Nanobody design against an HxlR family regulator

A serine on one of the target's helices lay at the heart of this site, under the tip of the nanobody's CDR3 loop. The target was an HxlR family transcriptional regulator from Bacillales. Every structure and binding effect described here came from computational prediction, and none was measured.

Target sequence: MKLKTSGYSCTSEVTLELISGKWKIPVLSLLASHTRRYNEMQKLIPEITPKVLTIQLRELEASGLIHRKVYAVVPPKVEYMLTELGLQLMPALLQLCDFGTHYLTHIQNQDQQFVQPSKS

Starting nanobody: QVQLQESGGGLVQAGGSLRLSCAASGRISDLGTVGWFRQAPGKEREFVAAILSLGGRTKYVDSVKGRFTISRDNSKNTVYLEMNSLKPEDTAVYYCGASEFLIGFFNPKGGYGYWGQGTQVTVSS

A model of the two together, with the target as the first chain:
């Protein structure tokens, strides 16, 4: 993750960079309910490729939002979980979701078909 | 695969109360959100209430605010809908729905991947 050394208009720009892209919000959402293994997340997001999921997890870990735990067993067990910082992000994400829901309701009341929340 | 089973429906007079239960085959705390929906004859299924796994935040459709309460008891692996001051307009089949995603809480039309078979609530005048 690259942060500006100076010149943010608002630190909300930092938050948007942390959750940007197609897959970060779905992954964070799955980890917010409980600790998960790699294959579980892939099954729950069937459109993500293994390479892309691995990239998302590495970026979230580098940002300090998730933790990857490797257990020394055979076969190896790997779990992912939110860090304390990742848990502190979730209330802010929920507020963004509140506005998104309000916006979709507003557009629907203007008689246009909604695009359902999607991975794109 | 998670199975959901509703119970607690029945016939009640207007002004009365019922408590619906939604039991899950897996741990209900592992689901990102659980919600209640209802469908009256000839109408589309509508959102009633939901509870978010993280922090227990709730939301309700306006027509039931102040009368219905959603709650979760992890030790009993069950989500409840406590319905008070029931009206004939509340008559419907009530469904429990769930999502693995926390953000499913925010998309009641498309965010729920697991459903129960429903329980009938009939409110007589």
């Amino acid at each position: 993750m690259k942060l500006k050394t100076s010149g943010y208009s608002c630190t909300s720009e930092v938050t948007l960079e942390l959750i940007s892209g197609k897959w970060k919000i779905p992954v964070l959402s799955l980890l917010a309910s409980h600790t998960r293994r790699y294959n579980e997340m892939q099954k729950l997001i069937p459109e993500i490729t293994p390479k892309v999921l691995t990239i998302q997890l590495r970026e979230l870990e580098a940002s300090g939002l998730i933790h990857r735990k490797v257990y020394a067993v055979v076969p190896p067990k790997v779990e992912y979980m939110l860090t304390e910082l990742g848990l502190q992000l979730m209330p802010a994400l929920l507020q963004l979701c509140d506005f998104g829901t309000h916006y979709l309701t507003h557009i629907q009341n203007q008689d246009q078909q909604f695009v359902q929340p999607s991975k794109s | 695969q998670v199975q959901l089973q509703e119970s607690g429906g029945g016939l009640v007079q207007a002004g009365g109360s019922l408590r619906l239960s939604c039991a899950a085959s897996g741990r209900i705390s592992d689901l990102g959100t659980v919600g209640w929906f209802r469908q009256a004859p000839g109408k589309e299924r509508e959102f009633v209430a939901a509870i978010l796994s993280l922090g227990g935040r709730t939301k309700y459709v306006d027509s039931v605010k102040g009368r219905f309460t959603i709650s979760r008891d992890n030790s009993k692996n069950t989500v409840y809908l406590e319905m008070n001051s029931l009206k004939p307009e509340d008559t419907a089949v009530y469904y429990c729905g769930a999502s693995e995603f926390l953000i499913g809480f925010f998309n009641p039309k498309g965010g729920y991947g697991y459903w129960g078979q429903g329980t009938q609530v009939t409110v007589s005048s």

Residues are numbered sequentially along each chain, not by an antibody scheme. The serine was target S29, which hydrogen-bonded to the backbone of binder L102 and I103. Beside them, binder F101 filled a hydrophobic pocket, and binder E100 formed a salt bridge with target R36. On a second target helix, binder L54, L52 and F106 covered the stretch from M90 to D98, and binder R57 paired with target D98. In CDR1, binder D30 met target S33 and H34. All mutations below were in the binder.

Design 1. With D30V in CDR1 and L54F in CDR2, the nanobody was expected to be a much weaker binder. No reliable pose emerged. D30 had made a backbone hydrogen bond to target S33 and rested against H34, while L54 had lain against target M90. Valine removed a charge and phenylalanine added bulk, and either could have been responsible.

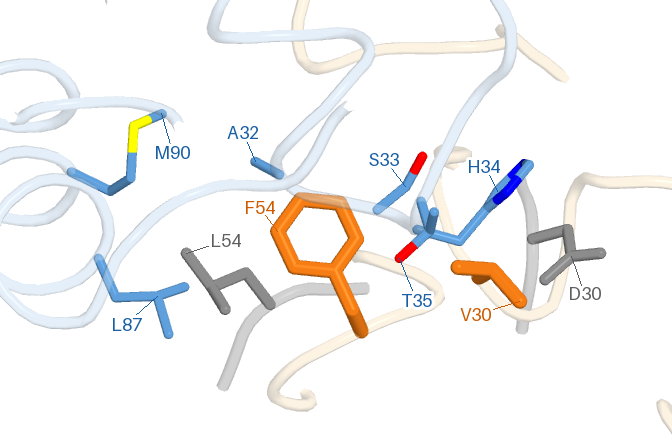
D30V and L54F overlaid on the earlier pose near target S33, H34 and M90, with old side chains in gray, new ones in orange and target residues in blue. Each close-up shows one of several predicted models, with close polar atoms joined by dashes; only those that persist from model to model count as bonds in the text.

Design 2. F101S, in CDR3, was predicted to bind far more weakly. The phenylalanine ring had sat among target P26, S29, L30, L44 and I45, and the variant could not be placed with confidence. A small, polar serine would probably leave this largely nonpolar pocket unfilled.

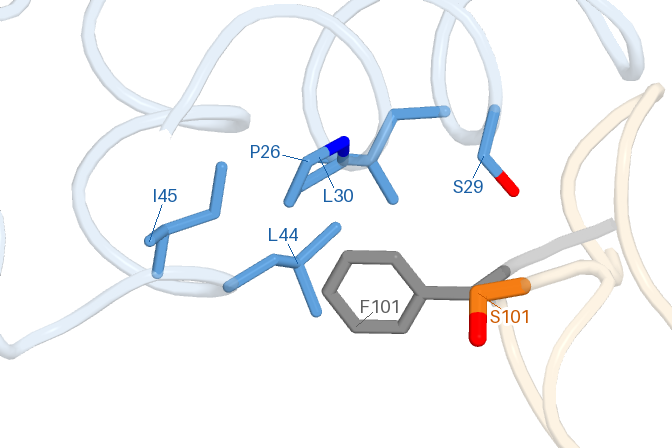
F101S overlaid on the earlier pose, with target P26, S29, L30, L44 and I45.

Design 3. The CDR1 mutation S29N was expected to leave affinity about the same. The binder's own residue 29 only grazed target S33, whether as serine or asparagine. The pose shifted, and binder E100 came near the similarly charged target E40. The starting sequence remained the best design so far.

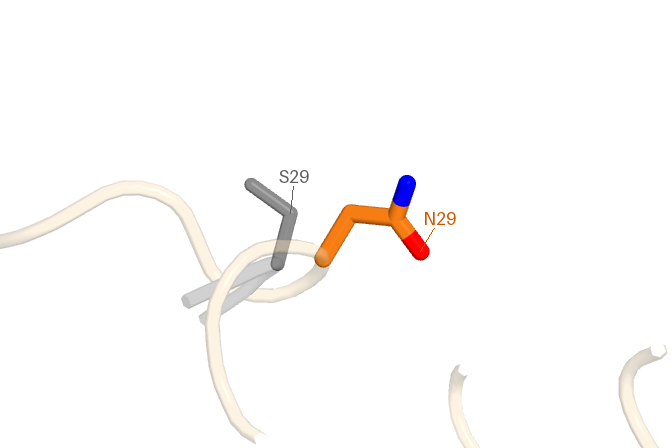
S29N in the binder, with no target residue near enough to draw.

Design 4. I103L, in CDR3, was expected to enhance affinity. Leucine kept the backbone hydrogen bond and packing with target S29, but exchanged contact with target I25 for C97. Elsewhere, binder F106 stopped leaning on target D98, and binder E100 approached target E40. Leucine branches farther from the backbone than isoleucine does, which may have helped it reach the second helix. This became the best design so far.

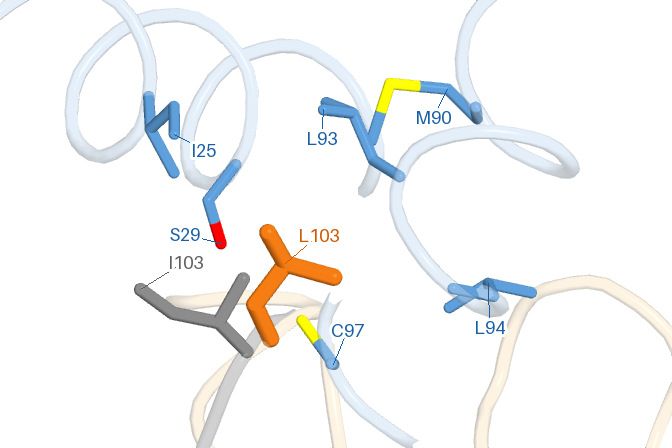
I103L among target I25, S29, M90, L93, L94 and C97.

Design 5. Pairing E100D with F101Y gave what was expected to be a far weaker binder. The shorter aspartate kept the contacts of E100, including the salt bridge to target R36. Tyrosine still touched target P26, S29 and L30, but traded its packing on L44 and I45 for a hydrogen bond to the L44 backbone. Binder D30 also lost its bond to target S33, while binder F106 regained contact with target D98. The altered pocket was a plausible cause, though this design could not separate the mutations.

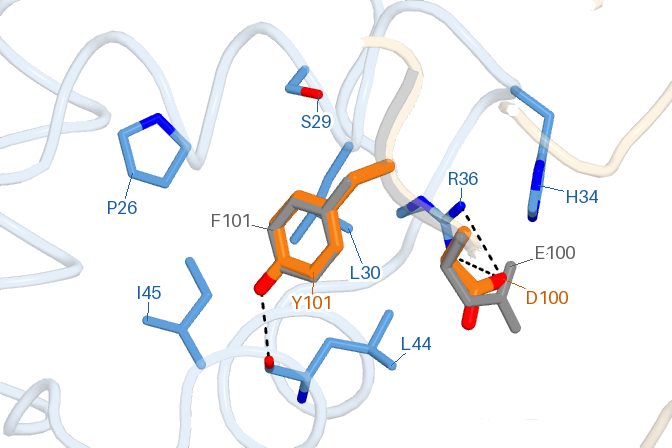
E100D and F101Y with target P26, L30, R36, L44 and I45.

Design 6. L102I and F106D, both in CDR3, were predicted to bind about as tightly as the best design so far. Isoleucine preserved the backbone hydrogen bonds to target S29 and the packing on A32, though not the packing on S29. Aspartate gave up the ring's contacts with target L94 and C97, and instead touched and hydrogen-bonded to T101. Binder K59 replaced R57 as the partner of target D98, binder L103 reached target M90 and L93, and binder D30 let go of target S33 and H34. Gains and losses may have cancelled, and neither mutation was kept.

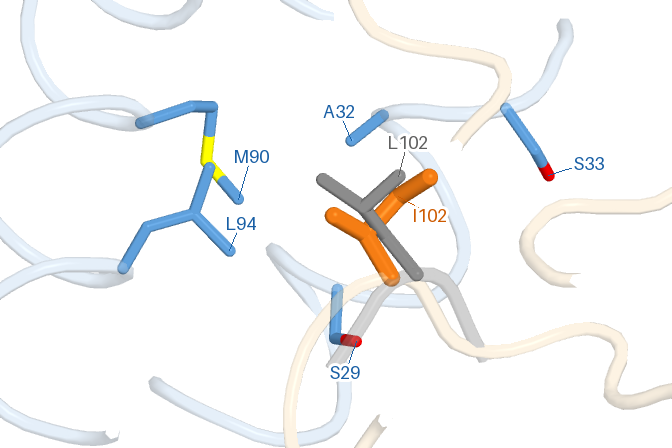
L102I beside target S29, A32, S33, M90 and L94.

Design 7. The nanobody carrying G104S in CDR3 was expected to be a stronger binder. Glycine had only brushed target S29, and serine made no lasting contact, so the interface did not explain the gain. Serine allows fewer backbone conformations than glycine and might have steadied the loop. G104S joined I103L in the best design so far.

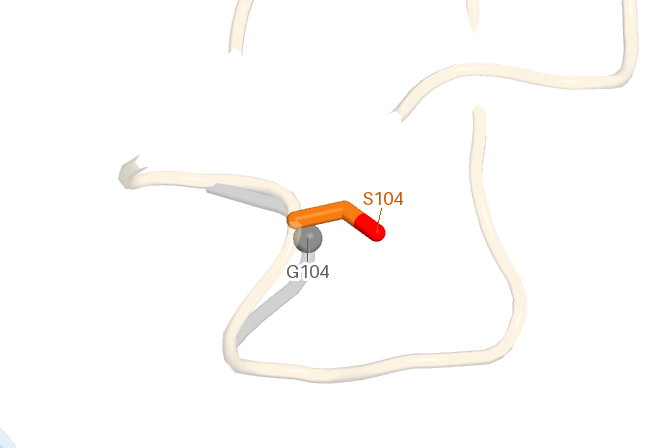
G104S, with no target residue within drawing range.

Design 8. K109D, farther along CDR3, left predicted affinity essentially unchanged. Lysine had scarcely reached target Q108, and aspartate had no consistent partner. Charge apparently mattered little at this peripheral position, and the mutation was not retained.

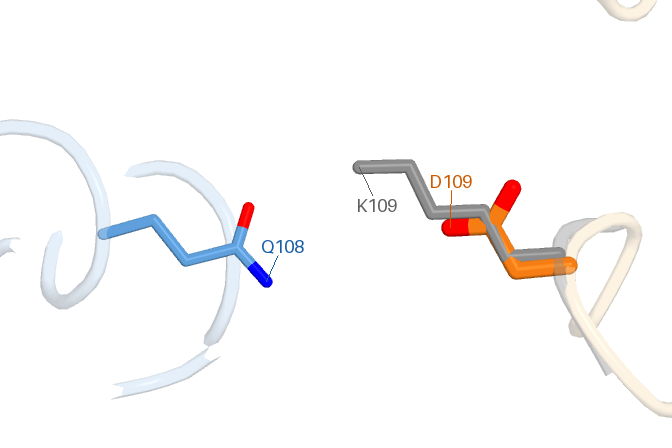
K109D near target Q108.

Design 9. R57I, in CDR2, was expected to reduce affinity sharply. Arginine had formed the salt bridge with target D98, and with isoleucine no dependable pose was found. A short hydrocarbon side chain cannot pair with a carboxylate. Design 6 had tolerated losing this bridge when binder K59 stepped in, which suggested that target D98 needed some positive partner.

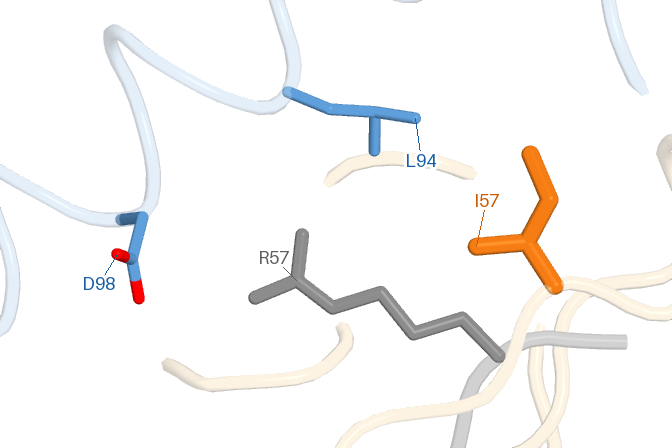
R57I next to target L94 and D98.

Design 10. With K109P and G110A in CDR3, the nanobody was predicted to bind more tightly. The faint contact between lysine and target Q108 disappeared, and neither new residue touched the target steadily, so contacts offered no explanation. Both substitutions restrict the backbone and may have helped hold the loop in shape, but their separate effects were unknown. Both were carried into the best design so far.

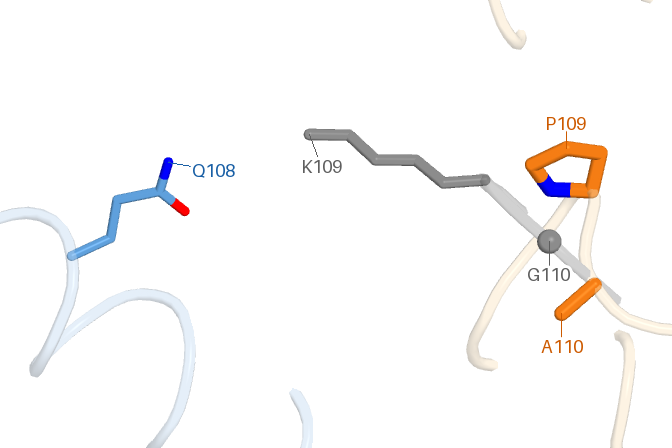
K109P and G110A near target Q108.

Design 11. D30L together with E100I was expected to make a much weaker binder. The complex had no trustworthy pose. D30 had made backbone hydrogen bonds with target S33 and H34. E100 had made them with target S33 and R36, besides packing on L44 and forming the R36 salt bridge. Hydrophobic side chains probably suited this polar edge poorly, even though isoleucine removed the negative charge near target E40. Neither mutation could be blamed alone.

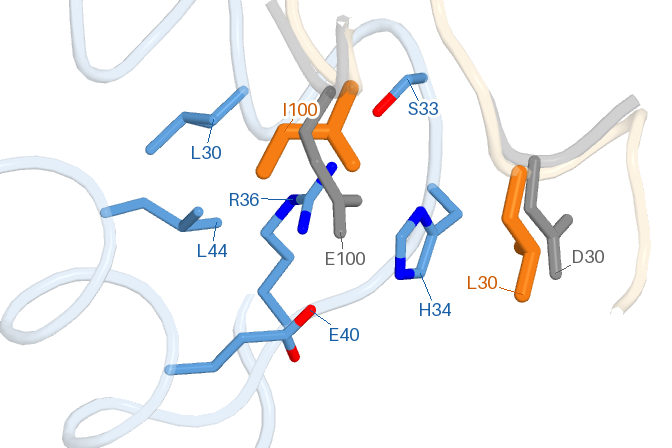
E100I and D30L overlaid on the earlier pose, with target S33, H34, R36, E40 and L44.

Design 12. L31T in CDR1 and F101A in CDR3 were predicted to bind far more weakly. No convincing pose was obtained. Binder L31 had only skimmed target S33, whereas F101 had filled the pocket lined by target P26, L30, L44 and I45. Given design 2, losing the ring was the likelier cause, although L31T might have contributed.

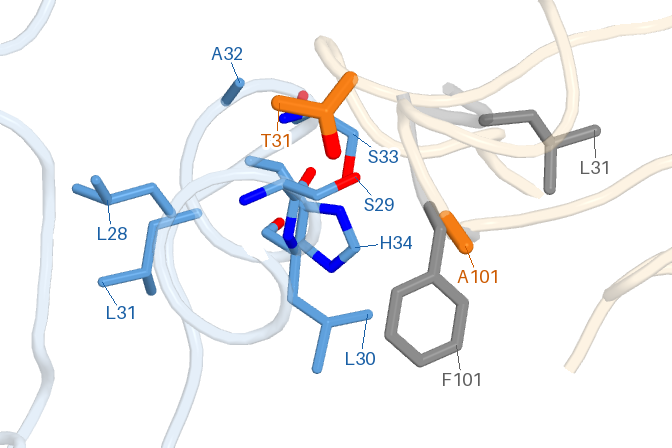
F101A and L31T overlaid on the earlier pose, with target S29, L30, A32, S33 and H34.

Design 13. The single CDR3 mutation L102F was expected to reduce affinity greatly. The ring added contacts with target M90 and L94, but the backbone-to-backbone hydrogen bond with target S29 was lost. Binder E100 lost its backbone bonds to target S33 and R36, and binder L103 moved from target C97 to I25. The extra bulk seemed to unseat the loop, which the leucine-sized isoleucine of design 6 had not done.

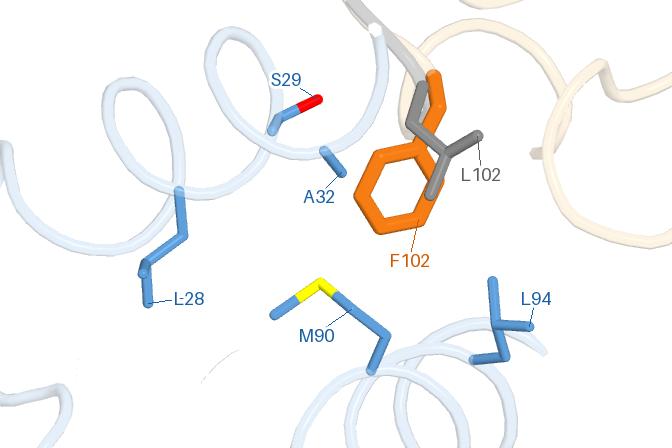
L102F with target L28, S29, A32, M90 and L94.

Design 14. F101Y on its own was predicted to bind more weakly. As in design 5, tyrosine hydrogen-bonded to the backbone of target L44 but lost the packing on L44 and I45. The new bond apparently did not repay the cost of fitting a hydroxyl into a nonpolar pocket. The drop was smaller than in design 5, hinting that E100D had also hurt, although the parent sequences differed.

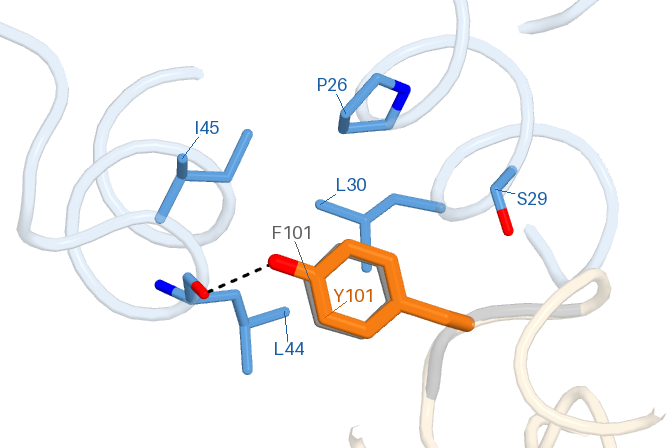
F101Y among target P26, S29, L30, L44 and I45.

Design 15. For S29A in CDR1, expected affinity stayed about level. Alanine, like serine, lay at the very limit of contact with target S33. Together with design 3, this suggested a tolerant position, and the mutation was not adopted.

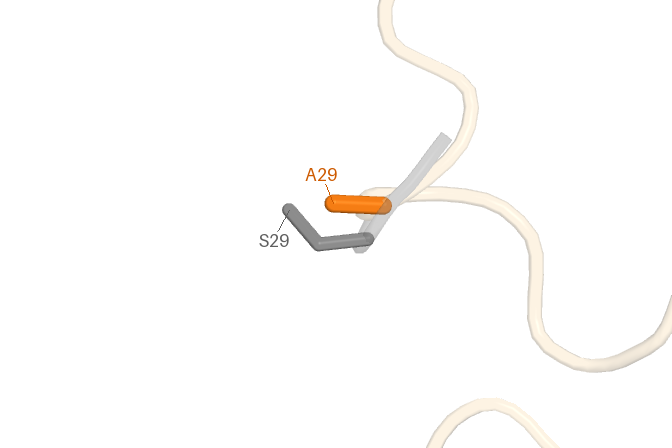
S29A in the binder, with no target residue close enough to show.

The best design overall was design 10, carrying I103L, G104S, K109P and G110A. It had a confidently modelled interface and was expected to be a much stronger binder than the starting nanobody.

Final nanobody: QVQLQESGGGLVQAGGSLRLSCAASGRISDLGTVGWFRQAPGKEREFVAAILSLGGRTKYVDSVKGRFTISRDNSKNTVYLEMNSLKPEDTAVYYCGASEFLLSFFNPPAGYGYWGQGTQVTVSS

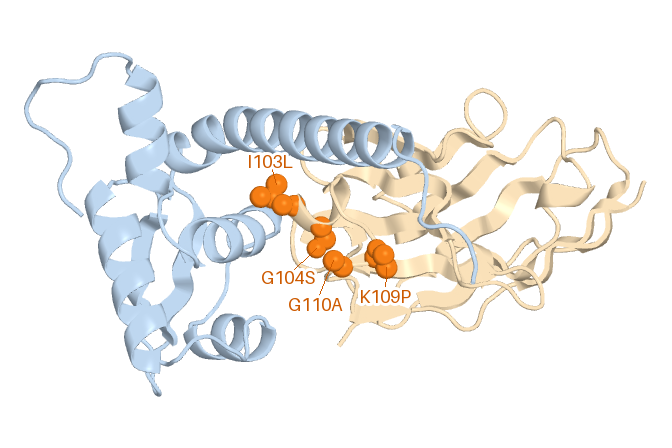
The final complex, with the target in pale blue, the binder in pale orange and side chains that differ from the start as orange spheres.

For this target, the predictions favored a binder with phenylalanine at 101, filling the pocket formed by target P26, L30, L44 and I45. They favored a medium-sized aliphatic residue at binder 102 and leucine at 103, with the backbone of both bonded to target S29. On the flanks, they favored a positive partner for target D98, here R57, and keeping binder E100 against target R36 and binder D30 against target S33 and H34, though the two acids were changed only alongside other mutations. Binder L52, L54 and F106 supplied hydrophobic cover for target M90, L94 and C97, with F106 replaceable in one pairing. Less flexible residues at binder 104 and the 109–110 pair were also preferred, despite making no steady contact. The changes to avoid were a small or hydroxyl-bearing side chain at 101, an aromatic ring at 102, loss of the charge at 57 and, less certainly, hydrophobic replacements at 30 and 100.